# Editing a minibinder against a SiaC family protein

The target is a SiaC family regulatory phosphoprotein domain-containing protein from Cytophagales.

Target sequence: MKSIFIKQTNKSPEVNFNYDTGELKITGNSLVQNSYEFYTPLLEWIDDYVRAPKAKNTKVYIKVVYFTTDASGFFIKILKRLEQLAMANHLVIIKWYYEEGDVDMRETISMFKSLVPQLNLEPIVVKEVF

Starting binder sequence: DEEEDELVELVTQYFILRELRKSLPPDGPDYRYFREKLRRIKSRMRKFARGEGTEEDYEILSSLMERMIEYMERRMEEQ

Predicted starting complex, target first:
């Protein structure tokens, strides 16, 4: 299967899903008007990936400062699929970066972490995400 | 999947409520009440996400959050 690369815009994150290495990256803010249109192809890619991953390990890097509330549904869907992969004895590590003092994002990561308890979701605090 | 759709709906409603919470006067009685409700909602959502919640839990949570959203949106229109 092919890797996905989507270039970052003012309203959408960069997406780099590498099938060969198992490195999945989302960087930037999600302000897209139609989250369904933007994230559905990514969710479909994740479905195919978790069904037959090529890499031994999966490493996910999330560097997002803001996303719209309708995007939250797609984030939980992606995380649940990665949780299923982790439960199938595949090493999955997710690093979600957030800025020190960003109470909203810290609460967001904590909420997602509580909803995917079998997934190694690591909040990483930094001075600046970008 | 219907169970996944239910979880997604609860998550979406939760984040809508968090955004609306920012419009409340800080440290006022409404803000404190809203924060307490959200904490309890989050606890119940966690049980639901682990498969320990019932269909009744979903209906109670969804209905409660929908009413809270409706209340907040009406208050903001009246200002």
């Amino acid at each position: 299967m092919k890797s996905i690369f989507i270039k970052q815009t003012n309203k959408s994150p960069e997406v780099n899903f590498n099938y060969d290495t198992g490195e999945l990256k989302i960087t930037g803010n999600s302000l897209v008007q139609n989250s369904y249109e933007f994230y559905t192809p990514l969710l479909e890619w994740i479905d195919d990936y978790v069904r037959a991953p090529k890499a031994k390990n999966t490493k996910v890097y999330i560097k997002v400062v803001y996303f719209t509330t309708d995007a939250s549904g797609f984030f939980i869907k992606i995380l649940k699929r990665l949780e299923q992969l982790a439960m199938a004895n595949h090493l999955v590590i997710i690093k979600w970066y957030y800025e020190e003092g960003d109470v909203d994002m810290r609460e967001t990561i904590s909420m997602f972490k509580s909803l995917v308890p079998q997934l190694n979701l690591e909040p990483i605090v930094v001075k600046e995400v970008f | 999947d219907e169970e996944e759709d239910e979880l997604v709906e609860l998550v979406t409603q939760y984040f809508i409520l968090r955004e609306l919470r920012k419009s409340l006067p800080p440290d006022g009685p409404d803000y404190r009440y809203f924060r307490e409700k959200l904490r309890r909602i989050k606890s119940r959502m966690r049980k639901f996400a682990r498969g320990e919640g019932t269909e009744e839990d979903y209906e109670i949570l969804s209905s409660l959050m929908e009413r809270m959203i409706e209340y907040m949106e009406r208050r903001m229109e009246e200002q």

All structures and binding changes here are computed predictions, not measurements.

## V8T

V8, in the binder's first helix, rests against target G73 and K77. Flagging V8T: predicted binding is indistinguishable from that of the reference, meaning the best design so far, here the starting one. Threonine keeps both contacts, presumably because it shares valine's branched shape. V8 stays.

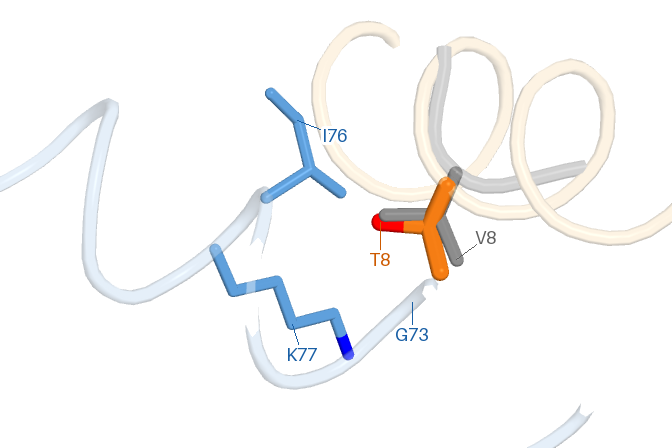
V8T beside target G73, I76 and K77, with the old side chain gray, the new one orange and target residues blue. Only one of the repeated predictions is pictured each time, with dashes for its possible hydrogen bonds; the text counts only contacts that most of the models share.

## A49Y

In the second helix, binder A49 touches target L115 and hydrogen-bonds through its backbone to K80. Applied to the reference, A49Y is predicted to strongly disfavor binding. No reliable bound arrangement emerges, suggesting that there is no room for an aromatic ring. The edit is dropped.

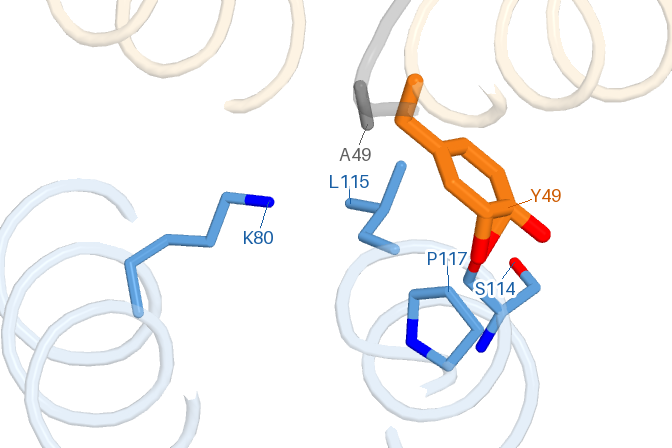
A49Y with target K80, S114, L115 and P117.

## E4D

Early in the first helix, binder E4 lies against target K77 and forms a salt bridge with R81. E4D is expected to lower affinity for the target. Aspartate holds no lasting contact: it has the same charge, but is probably too short to reach. E4 stays.

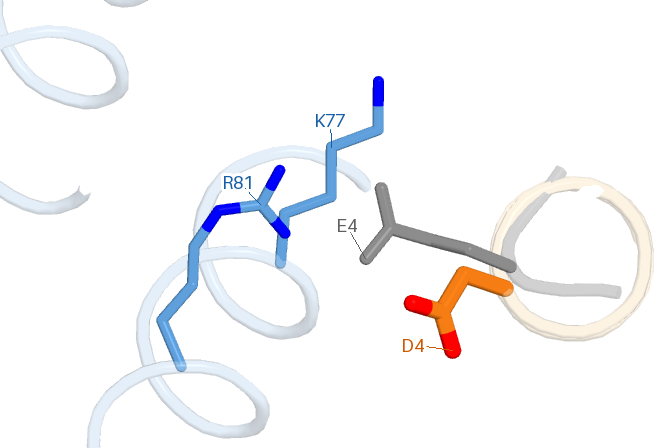
E4D with target K77 and R81.

## L7Y/R18M

In the first helix, binder L7 touches target K80, while R18 pairs with target E107 and hydrogen-bonds to T108 and the D104 backbone. Carrying L7Y/R18M, the binder forms a much weaker modelled interaction than the reference does.

Y7 still meets K80, M18 merely leans on E107, and binder V11 loses target S72. Either added bulk at 7 or lost polar bonds at 18 could be responsible. Neither edit is kept.

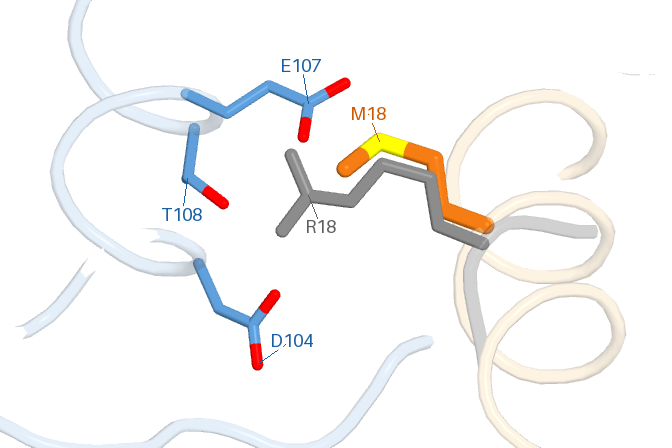
R18M with target D104, E107 and T108.

## A49G

This edit removes the methyl group of binder A49, the residue touching target L115 and bonded to K80. With A49G, the binder is predicted to bind more avidly. The backbone bond survives, and binder L7 now reaches L115, perhaps because the helices can settle closer to the target. This variant becomes the reference.

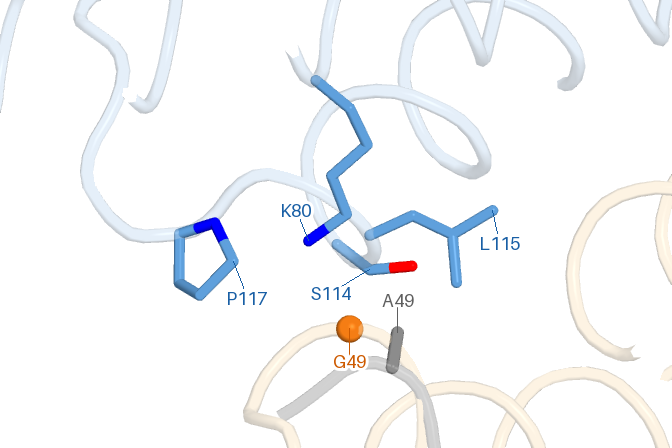
A49G with target K80, S114, L115 and P117.

## E4D/E19D

Binder E4 pairs with target R81, while E19, farther along the first helix, only grazes target Y66 and T69. The E4D/E19D variant is expected to bind far less avidly than the reference.

D4 just brushes R81, and D19 just brushes T69. Binder F15 also loses target F67 and T69, and R18 its salt bridge to target E107. The result fits the earlier cost of shortening E4, though E19D may contribute. Both edits are discarded.

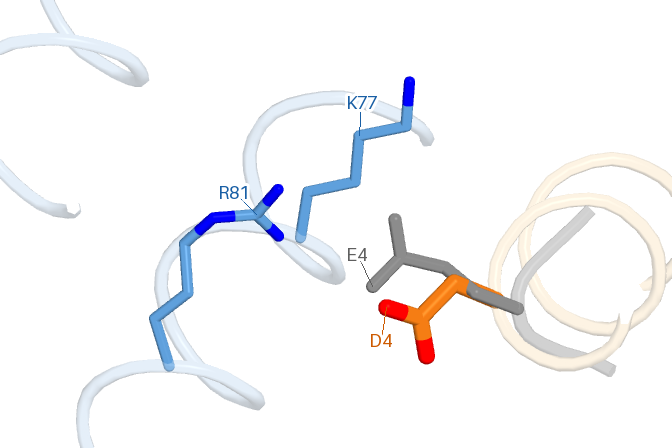
E4D with target K77 and R81.

## R18L

Binder R18 makes polar bonds to target D104, E107 and T108. Flagging R18L: computed binding is about on a par with the reference. Leucine only skims E107 and T108, so arginine's network seems to bring little net benefit, possibly because its bonds must compete with water. R18 stays.

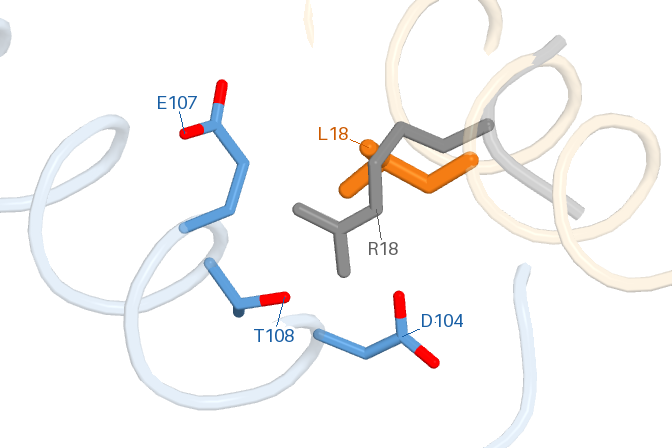
R18L with target D104, E107 and T108.

## I16K

Binder I16, in the first helix, sits against target T69. Applied to the reference, I16K is predicted to favor binding. Lysine hardly reaches T69, so the contacts do not explain the gain, although a charged side chain may suit a partly exposed position. I16K joins A49G in the reference.

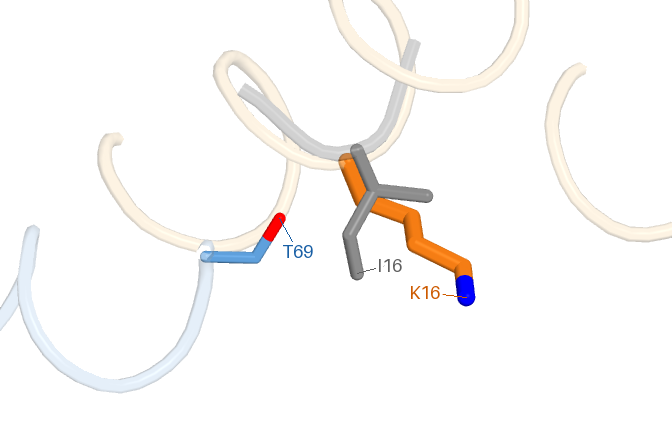
I16K with target T69.

## R21A

Binder R21, in the first helix, forms a salt bridge with target E107. R21A is expected to leave affinity essentially intact. Alanine makes no steady contact, but binder R35 takes over the pairing with E107, which may compensate. The reference is unchanged.

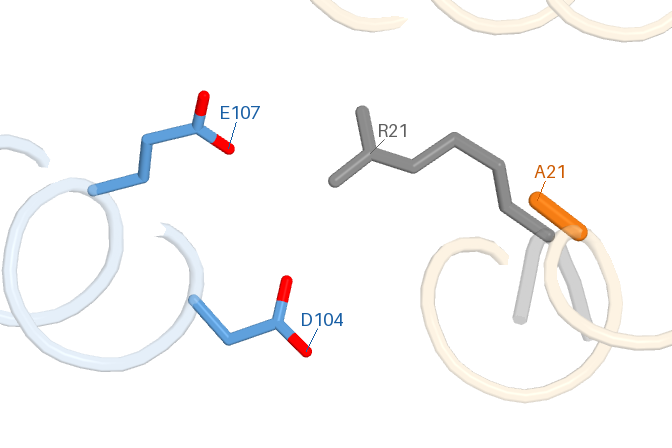
R21A with target D104 and E107.

## T12N

From the first helix, binder T12 lightly touches target T69, S72 and G73. Carrying T12N, the binder forms a computed interaction that roughly matches the reference's. Asparagine hydrogen-bonds to S72 and the G73 backbone, perhaps only repaying the cost of displacing water. T12 stays.

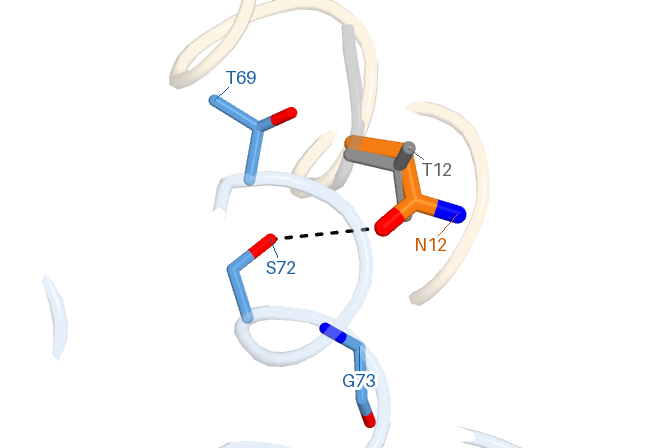
T12N with target T69, S72 and G73.

## K22R

Late in the first helix, binder K22 pairs with target D104. With K22R, the binder is predicted to bind much as before. Arginine retains the salt bridge and adds packing against D104, suggesting that either positive side chain serves. The edit is not adopted.

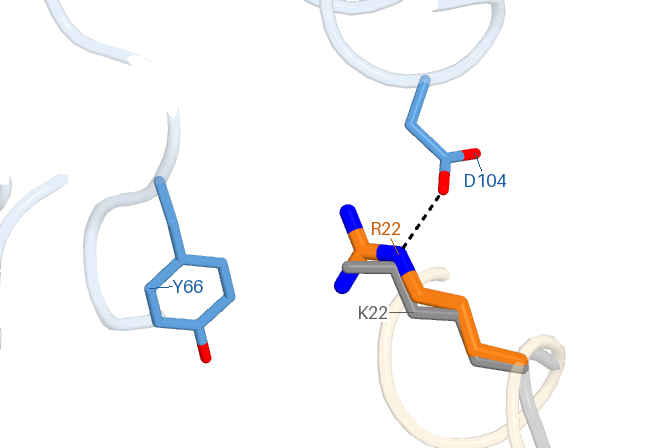
K22R with target Y66 and D104.

## V8T/M45V

Binder V8 touches target G73 and K77, and M45, in the second helix, lies across target M111 and L115. The V8T/M45V variant is expected to bind much less avidly than the reference.

T8 keeps its contacts, but V45 reaches only M111, and binder L7 loses target I76, K80 and L115. Since V8T alone is neutral in the starting design, suspicion falls on the short, branched valine at 45. Neither edit is kept.

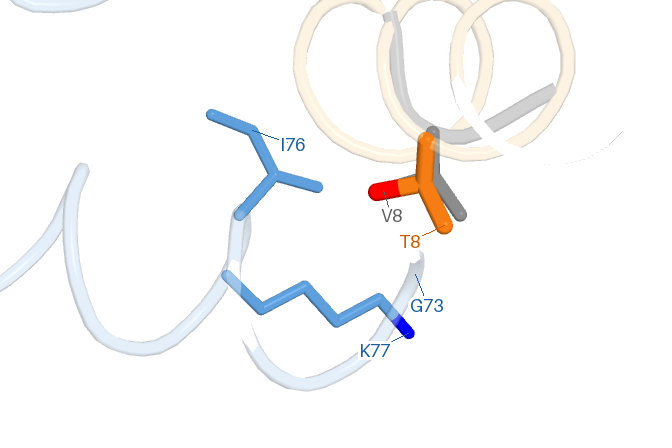
V8T with target G73, I76 and K77.

## E4Y/V11L

Binder E4 pairs with target R81, and V11, midway along the first helix, nestles against target S72 and I76. Flagging E4Y/V11L: modelled binding is far looser than in the reference.

Y4 moves onto target K80, leaving R81 to binder D1. L11 keeps I76 and trades S72 for target M111 and F112, while binder L7 and F15 lose target K80 and F67, respectively. The larger residues may displace their neighbors, but their effects cannot be separated. Both are dropped.

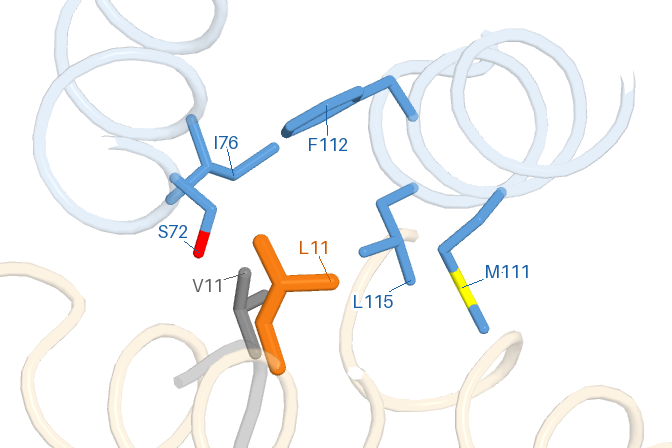
V11L with target S72, I76, M111, F112 and L115.

## R18K/G49V

Binder R18 engages target D104, E107 and T108, and the G49 backbone bonds to target K80. Applied to the reference, R18K/G49V is predicted to disfavor binding sharply.

K18 forms salt bridges with D104 and E107. V49 loses the K80 bond and takes binder L7's place on target L115. Given the tolerance for leucine at 18 and the tyrosine result at 49, crowding at 49 is the likelier cause. The reference stands.

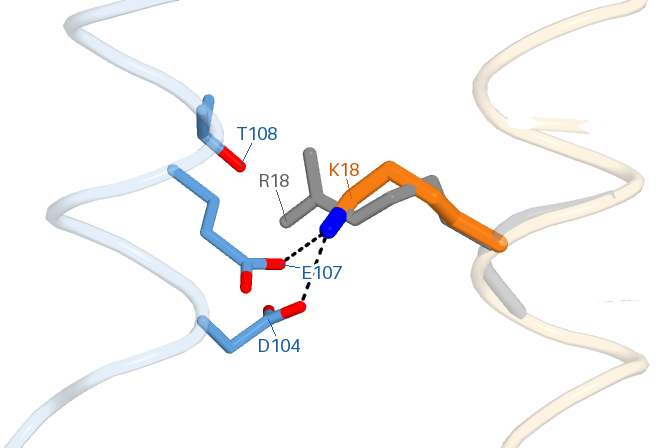
R18K with target D104, E107 and T108.

## L7A

Binder L7 fits among target I76, K80 and L115. L7A is expected to lower affinity greatly. Alanine scarcely reaches these residues, binder G49 loses its bond to K80, and binder K42 leaves target M111. Some new packing appears elsewhere, but it apparently cannot replace leucine's filling of this largely nonpolar patch. L7 stays.

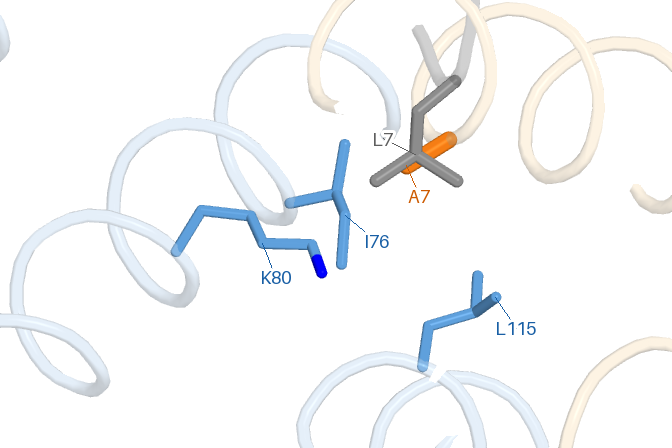
L7A with target I76, K80 and L115.

## R18Y/M45I

Binder R18 bonds to target D104, E107 and T108, while M45 spans target M111 and L115. Carrying R18Y/M45I, the binder forms a far weaker predicted interaction than the reference does.

Y18 rests on D104 and E107 without polar bonds, and I45 touches only M111. Binder D5 gains a salt bridge to target K77, but L7 again loses target I76, K80 and L115. The resemblance to V8T/M45V suggests that branching near the backbone fits poorly at 45, though R18Y may also matter. Both edits are discarded.

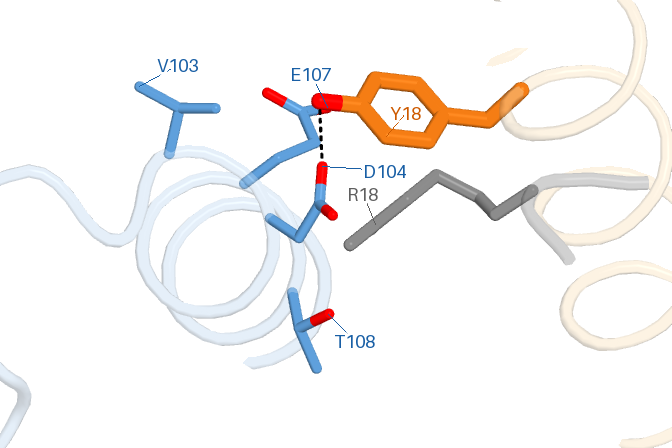
R18Y with target V103, D104, E107 and T108.

## K37E/R46Q

In the second helix, binder K37 has no persistent target contact, and R46 touches target S114. With K37E/R46Q, the binder is predicted to hold the target more tightly.

E37 likewise makes no steady contact and Q46 keeps S114, so the contacts offer no explanation. Reduced repulsion along this positively charged helix might help, but neither edit can be credited alone. Both enter the reference.

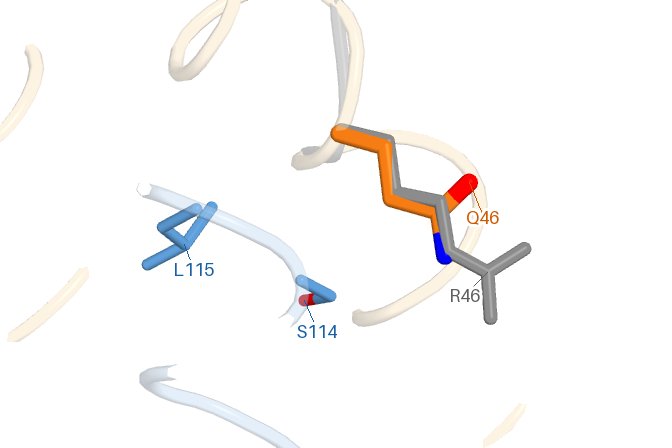
R46Q with target S114 and L115.

## M45D

Binder M45 covers target M111 and L115. The M45D variant is expected to bind far less avidly than the reference. The binder can no longer be placed with confidence, plausibly because burying a short, charged side chain against nonpolar residues is costly. M45 stays.

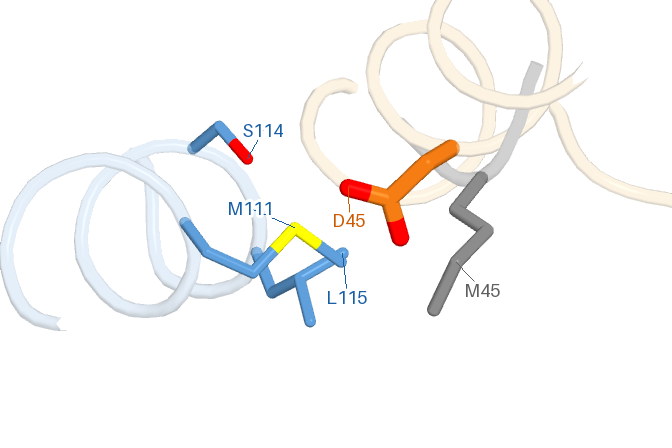
M45D laid onto the earlier design's pose, with target M111, S114 and L115.

## I16K/K37E/R46Q/A49G

The best design overall carries these accumulated edits. Its interface is modelled with confidence, and it is predicted to bind far better than the starting binder.

Final binder sequence: DEEEDELVELVTQYFKLRELRKSLPPDGPDYRYFREELRRIKSRMQKFGRGEGTEEDYEILSSLMERMIEYMERRMEEQ

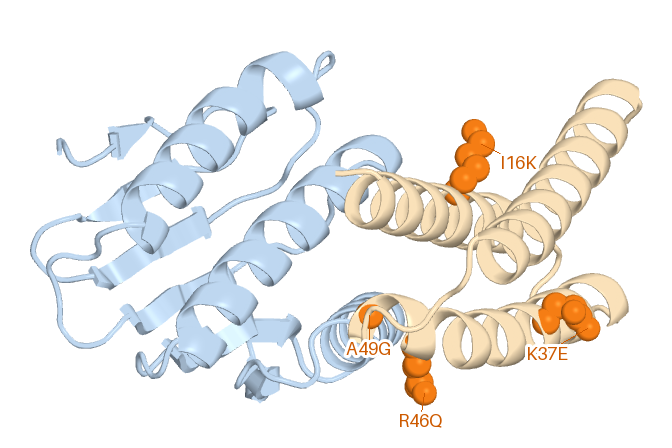
The whole final complex, with the target pale blue, the binder pale orange and side chains that differ from the start as orange spheres.

## What the target wants from a binder

The predictions favor a closely fitted nonpolar center, with binder L7 against target I76, K80 and L115, and a long, flexible M45 across target M111 and L115. Binder V11, Y14 and F15 extend this surface, though none is varied alone. Beside it, glycine is preferred at 49, where the backbone bonds to target K80, and glutamate at 4 has the reach for target R81.

Binder R18, R21 and K22 face the acidic target residues D104 and E107, yet each tolerates a substitution, and extra hydrogen bonds at 12 bring no predicted gain. At the margins, the predictions favor lysine at 16 and the E37/Q46 pair, for reasons the contacts leave open.

They argue against shortening 4 or 7, adding bulk at 49 and placing a negative charge at 45. Less certainly, since the evidence comes from paired edits, they also discourage valine or isoleucine at 45 and larger residues at 4, 7 and 11.